The target was an LRRCT domain-containing protein from Araneus ventricosus.

Target sequence: MPRIQSLNLSNNKLSTIPDGVFSQIQHRLSNLELDDNPLNCDCGFNWLISNKPKYSWTGKCATPEKLKGKSIKDLKSNDLDSCH

Starting binder sequence: DNTLTIKLKGDDPEKQKKYLKAILTFLDKVKKLVDEKKNGKSSKKVIEKKPEKLKKEMENIEKEYIAEDKREAFKKFVDDFFKELQ

Backbone model:
């Protein structure tokens, strides 16, 4: 049965991940690889943090500077700017 | 058991976000059609006609969104789904 267990998006130019599109795949993933992307860790990541996925995430923030080098799996709501 | 590796075309973060959204939306369409066939919920005409439409969509996705040297890997991954529709 074909299915995605690991999605490797490493070595791209992604600053963020489109919201909502993972809803159909999310429960089947074991791993999401985002290494070597210029991730901007702002309030656009709140939906990822809120979903607290059961699977492994890789990737580190490139911006903002205060979060540079922080693993996205370790992000918490208080690390991100408030959005209204 | 499968790993899907996607190398997006170009070097623009906003375009790559859109490309990734289009790719994942397409994969969801294919998955739904396979599920519909397995559950017997789709009409015979839909099952026979939709795979051809999705194959054309796959060709456009490869050409427009995926880096040239990684297109064959994506095509092979999606072709496994199409085999389940035959």
């Amino acid at each position: 049965m074909p299915r995605i267990q690991s999605l490797n998006l490493s070595n791209n130019k992604l600053s963020t991940i489109p919201d909502g599109v993972f809803s159909q795949i999310q429960h089947r993933l074991s791993n999401l690889e985002l290494d070597d992307n210029p991730l901007n860790c702002d309030c656009g990541f709140n939906w990822l943090i809120s979903n607290k996925p059961k699977y492994s995430w890789t990737g580190k923030c490139a911006t903002p500077e205060k979060l540079k080098g922080k693993s996205i799996k370790d992000l918490k709501s208080n690390d991100l700017d408030s959005c209204h | 058991d499968n790993t899907l590796t996607i190398k997006l075309k170009g070097d623009d973060p906003e375009k790559q976000k859109k490309y990734l959204k289009a790719i994942l939306t397409f994969l969801d369409k294919v998955k739904k059609l396979v599920d519909e066939k397995k559950n017997g919920k789709s009409s015979k005409k839909v099952i026979e006609k939709k795979p051809e439409k999705l194959k054309k969509e796959m060709e456009n996705i490869e050409k427009e969104y995926i880096a040239e040297d990684k297109r064959e890997a994506f095509k092979k991954f999606v072709d496994d789904f199409f085999k389940e529709l035959q």

Every structure and binding outcome described here came from computation, not from measurement.

The first candidate combined D1Q, K7R, K21R and L24V, and was predicted to bind about as well as the starting binder. On the binder's first helix, R21 kept target P18 but lost V21, while the smaller V24 held on to target V21 and exchanged F22 for Q24. Binder L20 now reached target V21 too, which may have compensated. The starting binder remained the working design.

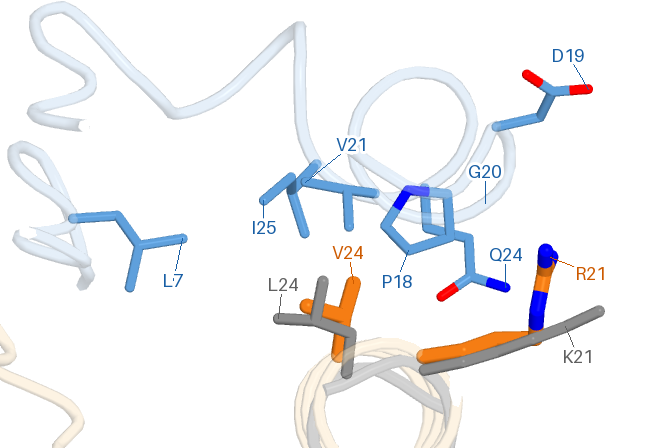
L24V and K21R near target P18, V21, Q24 and I25, with old side chains in gray, new ones in orange and target residues in blue. The close-ups each come from a single predicted structure, whose polar contacts are dashed; some don't hold up in repeat predictions, and the text doesn't count them.

With L8W alone, predicted binding was weaker. In the loop after the binder's first strand, leucine had rested against target N12 and L14. Tryptophan kept the contact and backbone hydrogen bond with N12 but lost L14, and binder I6 lost target L7. The bulky ring probably fitted this site less well, and the mutation was dropped.

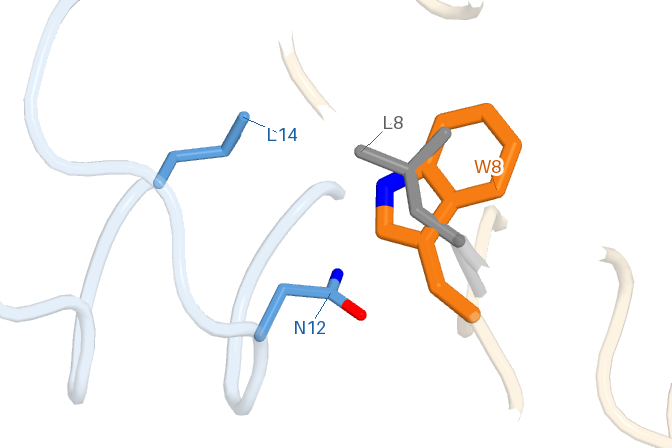
L8W beside target N12 and L14.

Combining D1Q, K7R, K32D and F81L left predicted binding essentially unchanged. Binder R7 lay against target N11, where lysine had hydrogen-bonded to the backbone, and position 32 stayed clear of the target. On the third helix, binder L81 and D80 both lost target P2, which suggested that these contacts were dispensable. None of the mutations was kept.

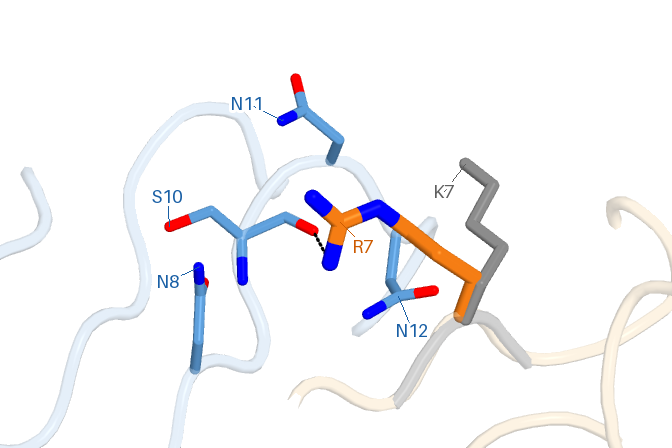
K7R with target N8, S10, N11 and N12.

T25I made no appreciable difference to predicted binding. The first-helix threonine had only grazed target V21, whereas isoleucine settled against it. That hydrophobic gain may have been offset elsewhere, since binder L4 lost target I4. The working design kept its threonine.

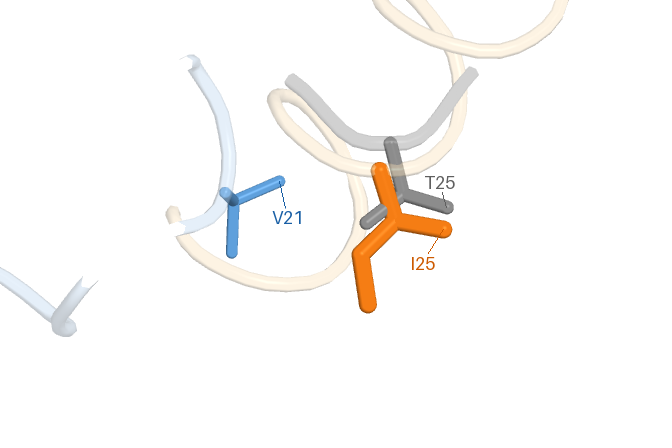
T25I next to target V21.

A candidate carrying D1L, P13Q, Q16E and E84M was predicted to bind far more weakly and was discarded. Binder Q13 reached target S15 and P38, E16 preserved the glutamine's contacts with target K13, and M84 largely withdrew from target P2. The binder also changed position, separating its L4 from target I4 and its K21 from target V21. The loss could not be assigned to any one mutation.

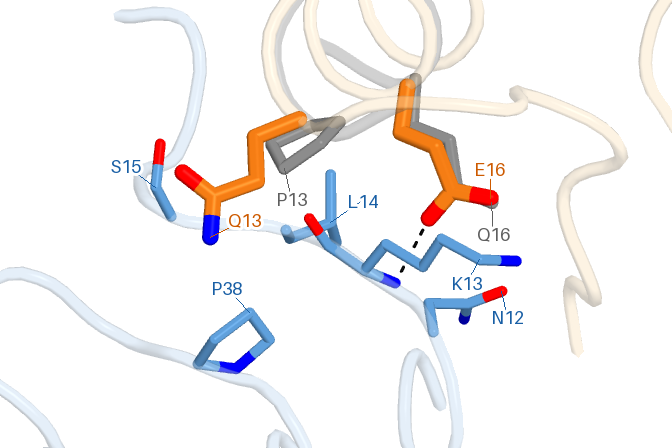
Q16E and P13Q with target N12, K13, L14, S15 and P38.

Predicted binding held steady with D11R. This loop mutation reversed a charge near target K13, but both aspartate and arginine only brushed that lysine, probably too lightly for charge to matter. It was not carried forward.

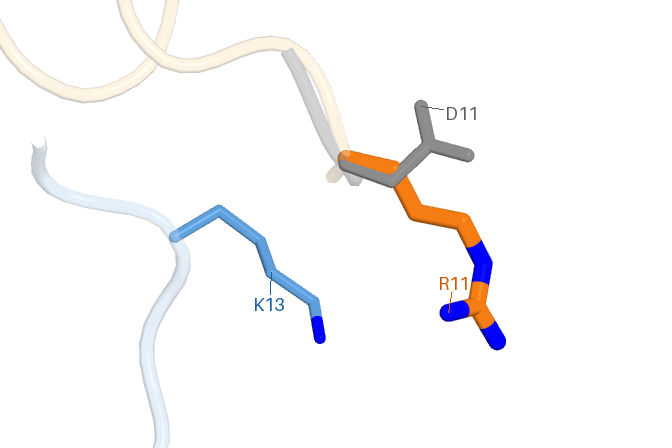
D11R near target K13.

L4K, I6Y, D28S and F81Y together made predicted binding much weaker. The binder's first strand had paired with the target's strand at S6 to N8, with binder L4 against target I4 and L7, and binder I6 against target L7 and L9. Lysine lost both of the leucine's hydrophobic partners, tyrosine at position 6 lost L9, and the backbone pairing came undone at binder positions 2 and 4 where they had met target S6. Binder S28 gained a hydrogen bond to target Q24, and Y81 moved from target P2 to Q5. The disrupted strand was the likeliest cause, though no mutation was isolated, and the set was rejected.

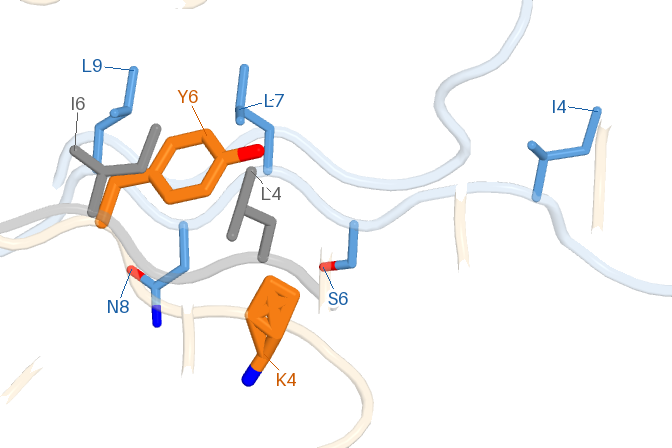
I6Y and L4K against target I4, S6, L7, N8 and L9.

The D1N candidate was predicted to bind much like the working design, which stayed in place. The terminal aspartate had only skimmed target Q5, and asparagine made no lasting contact, so this position appeared to contribute little.

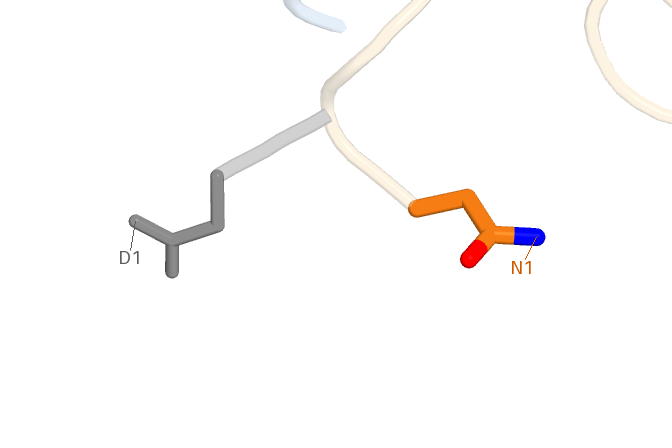
D1N, with the old binder superimposed on the new pose and no target residue near enough to draw.

D1Q, T3N, F77H and F81L likewise had little effect on predicted binding. Binder N3 took over the threonine's contact with target S6. On the third helix, H77 made only a glancing contact with target I4, while L81 this time retained target P2. Neither phenylalanine seemed essential, but the candidate was not adopted.

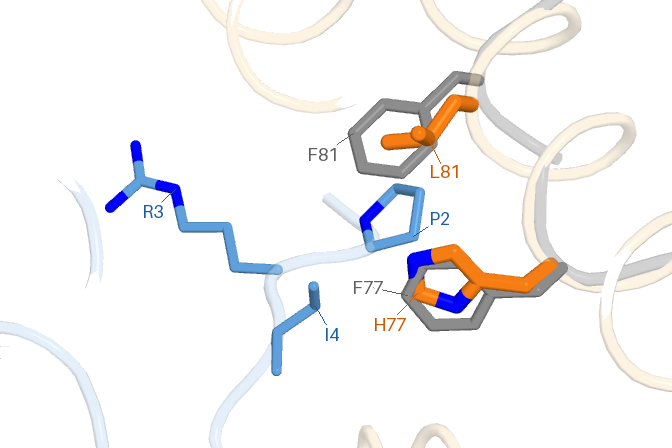
F81L and F77H near target P2, R3 and I4.

With K31L, the binder was predicted to bind more tightly. The first-helix lysine had placed a positive charge close to target R28. Leucine removed that like-charge pairing and nestled against target I4 and R28, while binder D35, one turn along the helix, formed a salt bridge with the same arginine. Relief of repulsion, added nonpolar contact and the new ion pair could all have contributed. This candidate became the working design.

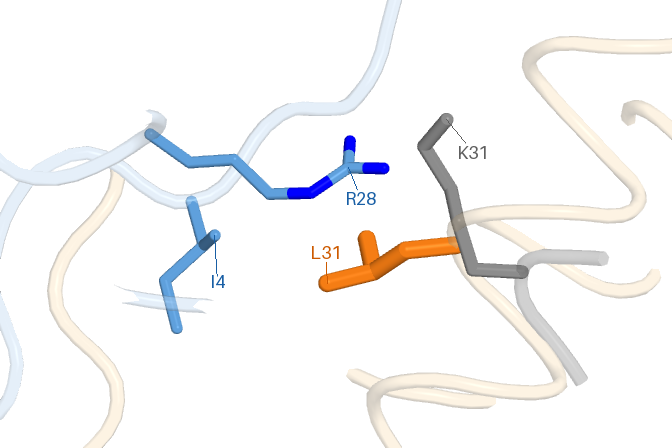
K31L with target I4 and R28.

Adding T5S, L8W, Q16W and L31M produced far weaker predicted binding. Binder S5 and M31 kept their predecessors' contacts, and W8 now touched target L9 as well as N12 and L14. At position 16, however, tryptophan gave up the glutamine's hydrogen bond to the backbone of target K13 and lay against target L14. Binder L20 slid from target L14 and P18 toward V21 and F22. The two large rings may have displaced the helix, although their separate effects were unresolved. The working design was retained.

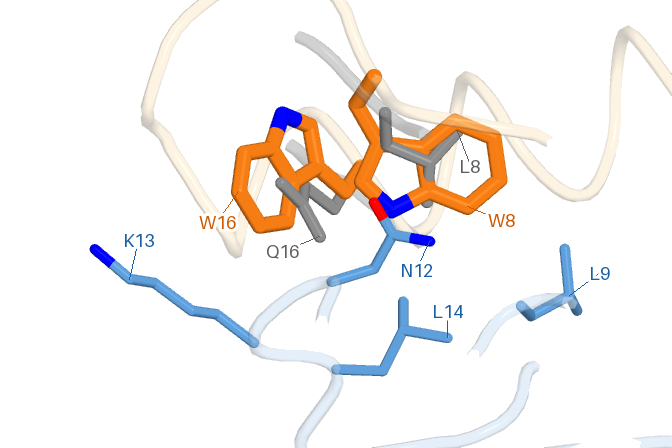
Q16W and L8W among target L9, N12, K13 and L14.

Tested alone, K7R left predicted binding where it was. In this working design the loop lysine only grazed target N11 and N12, whereas arginine lay against N11 and hydrogen-bonded to its backbone. The added contact brought no evident benefit, and lysine stayed.

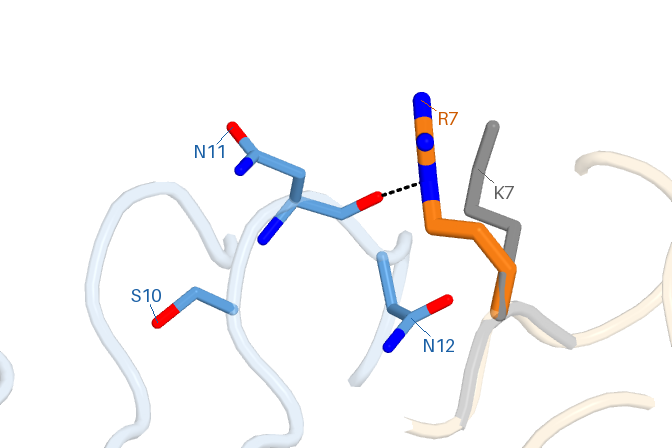
K7R beside target S10, N11 and N12.

The charge reversal E72K was also neutral for predicted binding and was set aside. Neither side chain at this third-helix position made steady contact with the target, which probably explained the indifference.

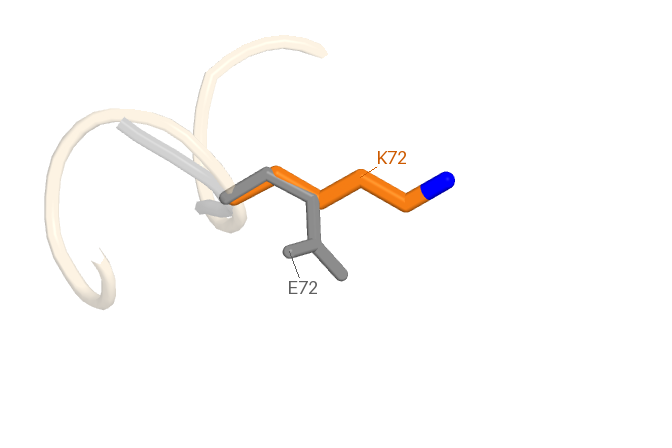
E72K, with no target residue close enough to be shown.

N2H gave a binder predicted to bind about equally well. Histidine kept the asparagine's contacts with target R3 and Q5 and its backbone pairing with target Q5 and S6, and added a hydrogen bond to the backbone of R3. The main chain, which both residues supplied, may have mattered more here than the side chain. The asparagine was kept.

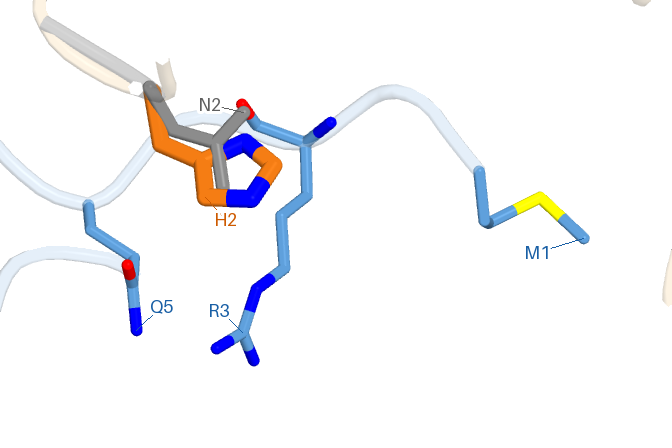
N2H with target M1, R3 and Q5.

The L4Q candidate was predicted to bind worse and was rejected. Glutamine preserved the backbone hydrogen bonds with target S6 and N8 but lost the leucine's contacts with target I4 and L7. Because the pairing survived, this single mutation suggested that the strand also needed a hydrophobic side chain at position 4, where a polar amide was a poor match for two aliphatic neighbors.

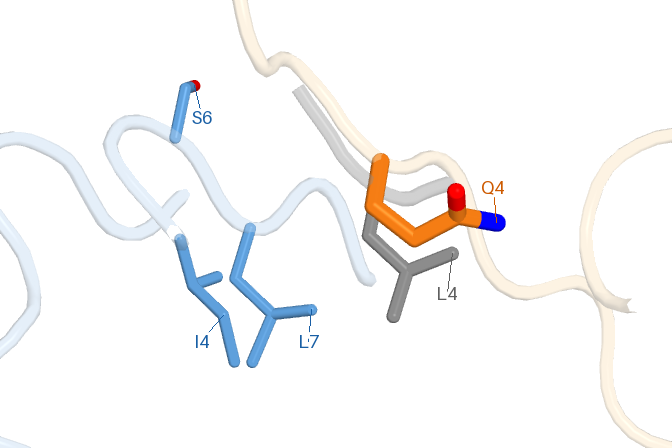
L4Q facing target I4, S6 and L7.

Predicted binding was much weaker with L4R, G10Y, E14P and F77Q. Binder R4 lost target I4 and L7, and Q77 also lost target I4. The binder moved and its strand slipped out of register, so that position 4 paired with target Q5 and S6, and position 6 with target S6. Binder Y10 gained a backbone hydrogen bond to target N12, while P14 made no lasting contact. A charge at position 4 was a plausible cause, though the other mutations may have shared in it. None was kept.

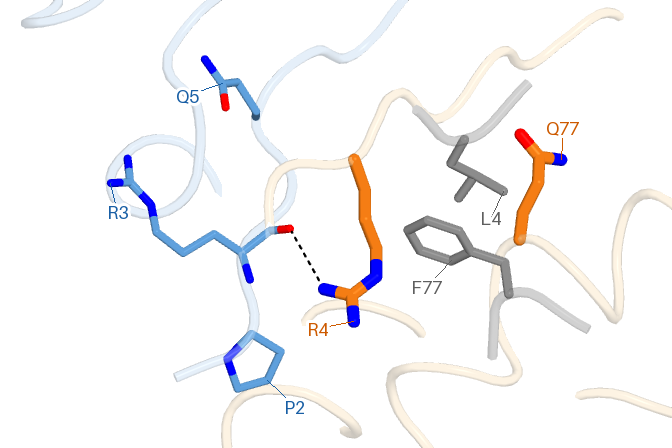
L4R and F77Q near target P2, R3 and Q5, with the old binder superimposed on the new pose.

T3Y, L4K, L8M and E84S yielded a candidate predicted to bind more weakly, and it too was dropped. Binder M8 reproduced the leucine's contacts with target N12 and L14. In contrast, Y3 lost target S6, K4 kept only a slight touch on target N8, and S84 lost target M1 and P2. Binder N2 also came unpaired from the target strand. The result agreed with the earlier replacements of L4, without isolating that mutation.

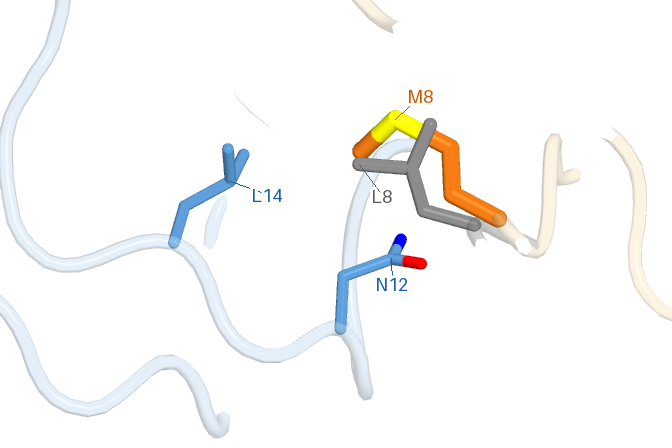
L8M beside target N12 and L14.

With T3N, T5I, K21R and D69S, predicted binding was stronger. Binder N3, I5 and R21 touched the same target residues as their predecessors, namely S6, N8 and P18, and loop position 69 stayed off the interface. The contacts therefore did not explain the gain. Isoleucine favors strand conformations and might have steadied the binder's edge, but no mutation was tested alone. All four passed into the new working design.

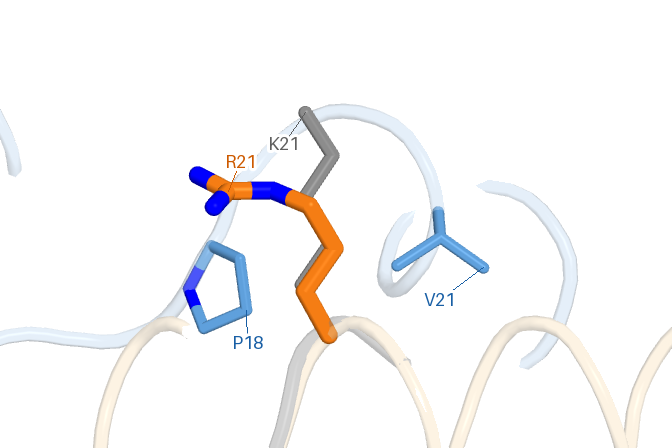
K21R near target P18 and V21.

On this background, K7R again produced no real change in predicted binding. Arginine rested against target N11 in place of the lysine's hydrogen bond to its backbone. The two basic residues appeared interchangeable, and the mutation was not retained.

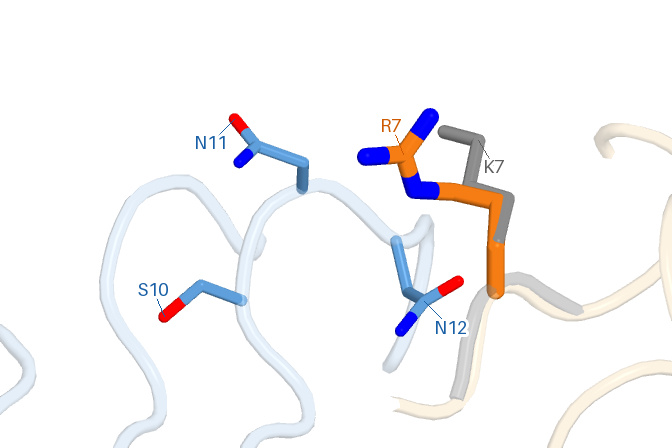
K7R alongside target S10, N11 and N12.

The best design overall thus carried T3N, T5I, K21R, K31L and D69S. It was predicted to bind better than the starting binder, and its interface was modelled with confidence.

Final binder sequence: DNNLIIKLKGDDPEKQKKYLRAILTFLDKVLKLVDEKKNGKSSKKVIEKKPEKLKKEMENIEKEYIAESKREAFKKFVDDFFKELQ

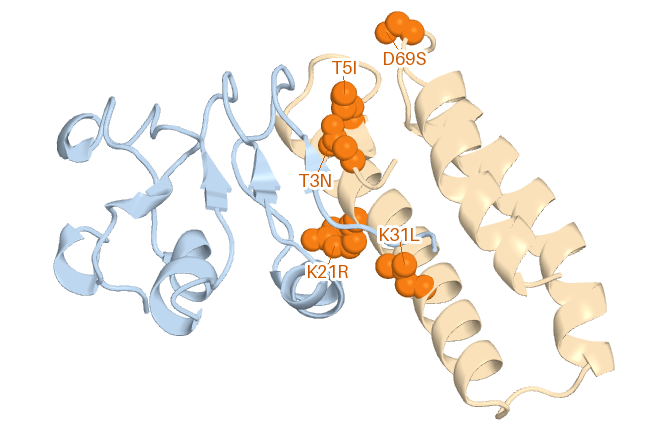
The whole final complex, with the target in pale blue, the binder in pale orange and side chains that differ from the start as orange spheres.

Taken together, the predictions favored a binder whose first strand paired with the target's S6 to N8 and laid aliphatic side chains on the adjoining hydrophobic surface. Binder L4, against target I4 and L7, was the clearest requirement, since every candidate with a polar or charged residue there was predicted to bind worse. Binder I6 covered target L7 and L9, and at position 8, against target N12 and L14, leucine was preferred to tryptophan. Along the first helix, binder Q16 hydrogen-bonded to the backbone of target K13, while L20 and L24 covered the nonpolar patch that included target L14, P18, V21 and F22, although these roles were not tested singly. Near target R28, the predictions favored leucine at binder position 31, with the acidic D35 close by. Binder positions 1, 2, 7, 11, 25 and 72 tolerated the substitutions tried, and the third helix's phenylalanines appeared replaceable. The features to avoid were polarity or charge at position 4, a bulky ring at position 8, a positive charge facing target R28, and combinations that unpaired the strand or shifted its register.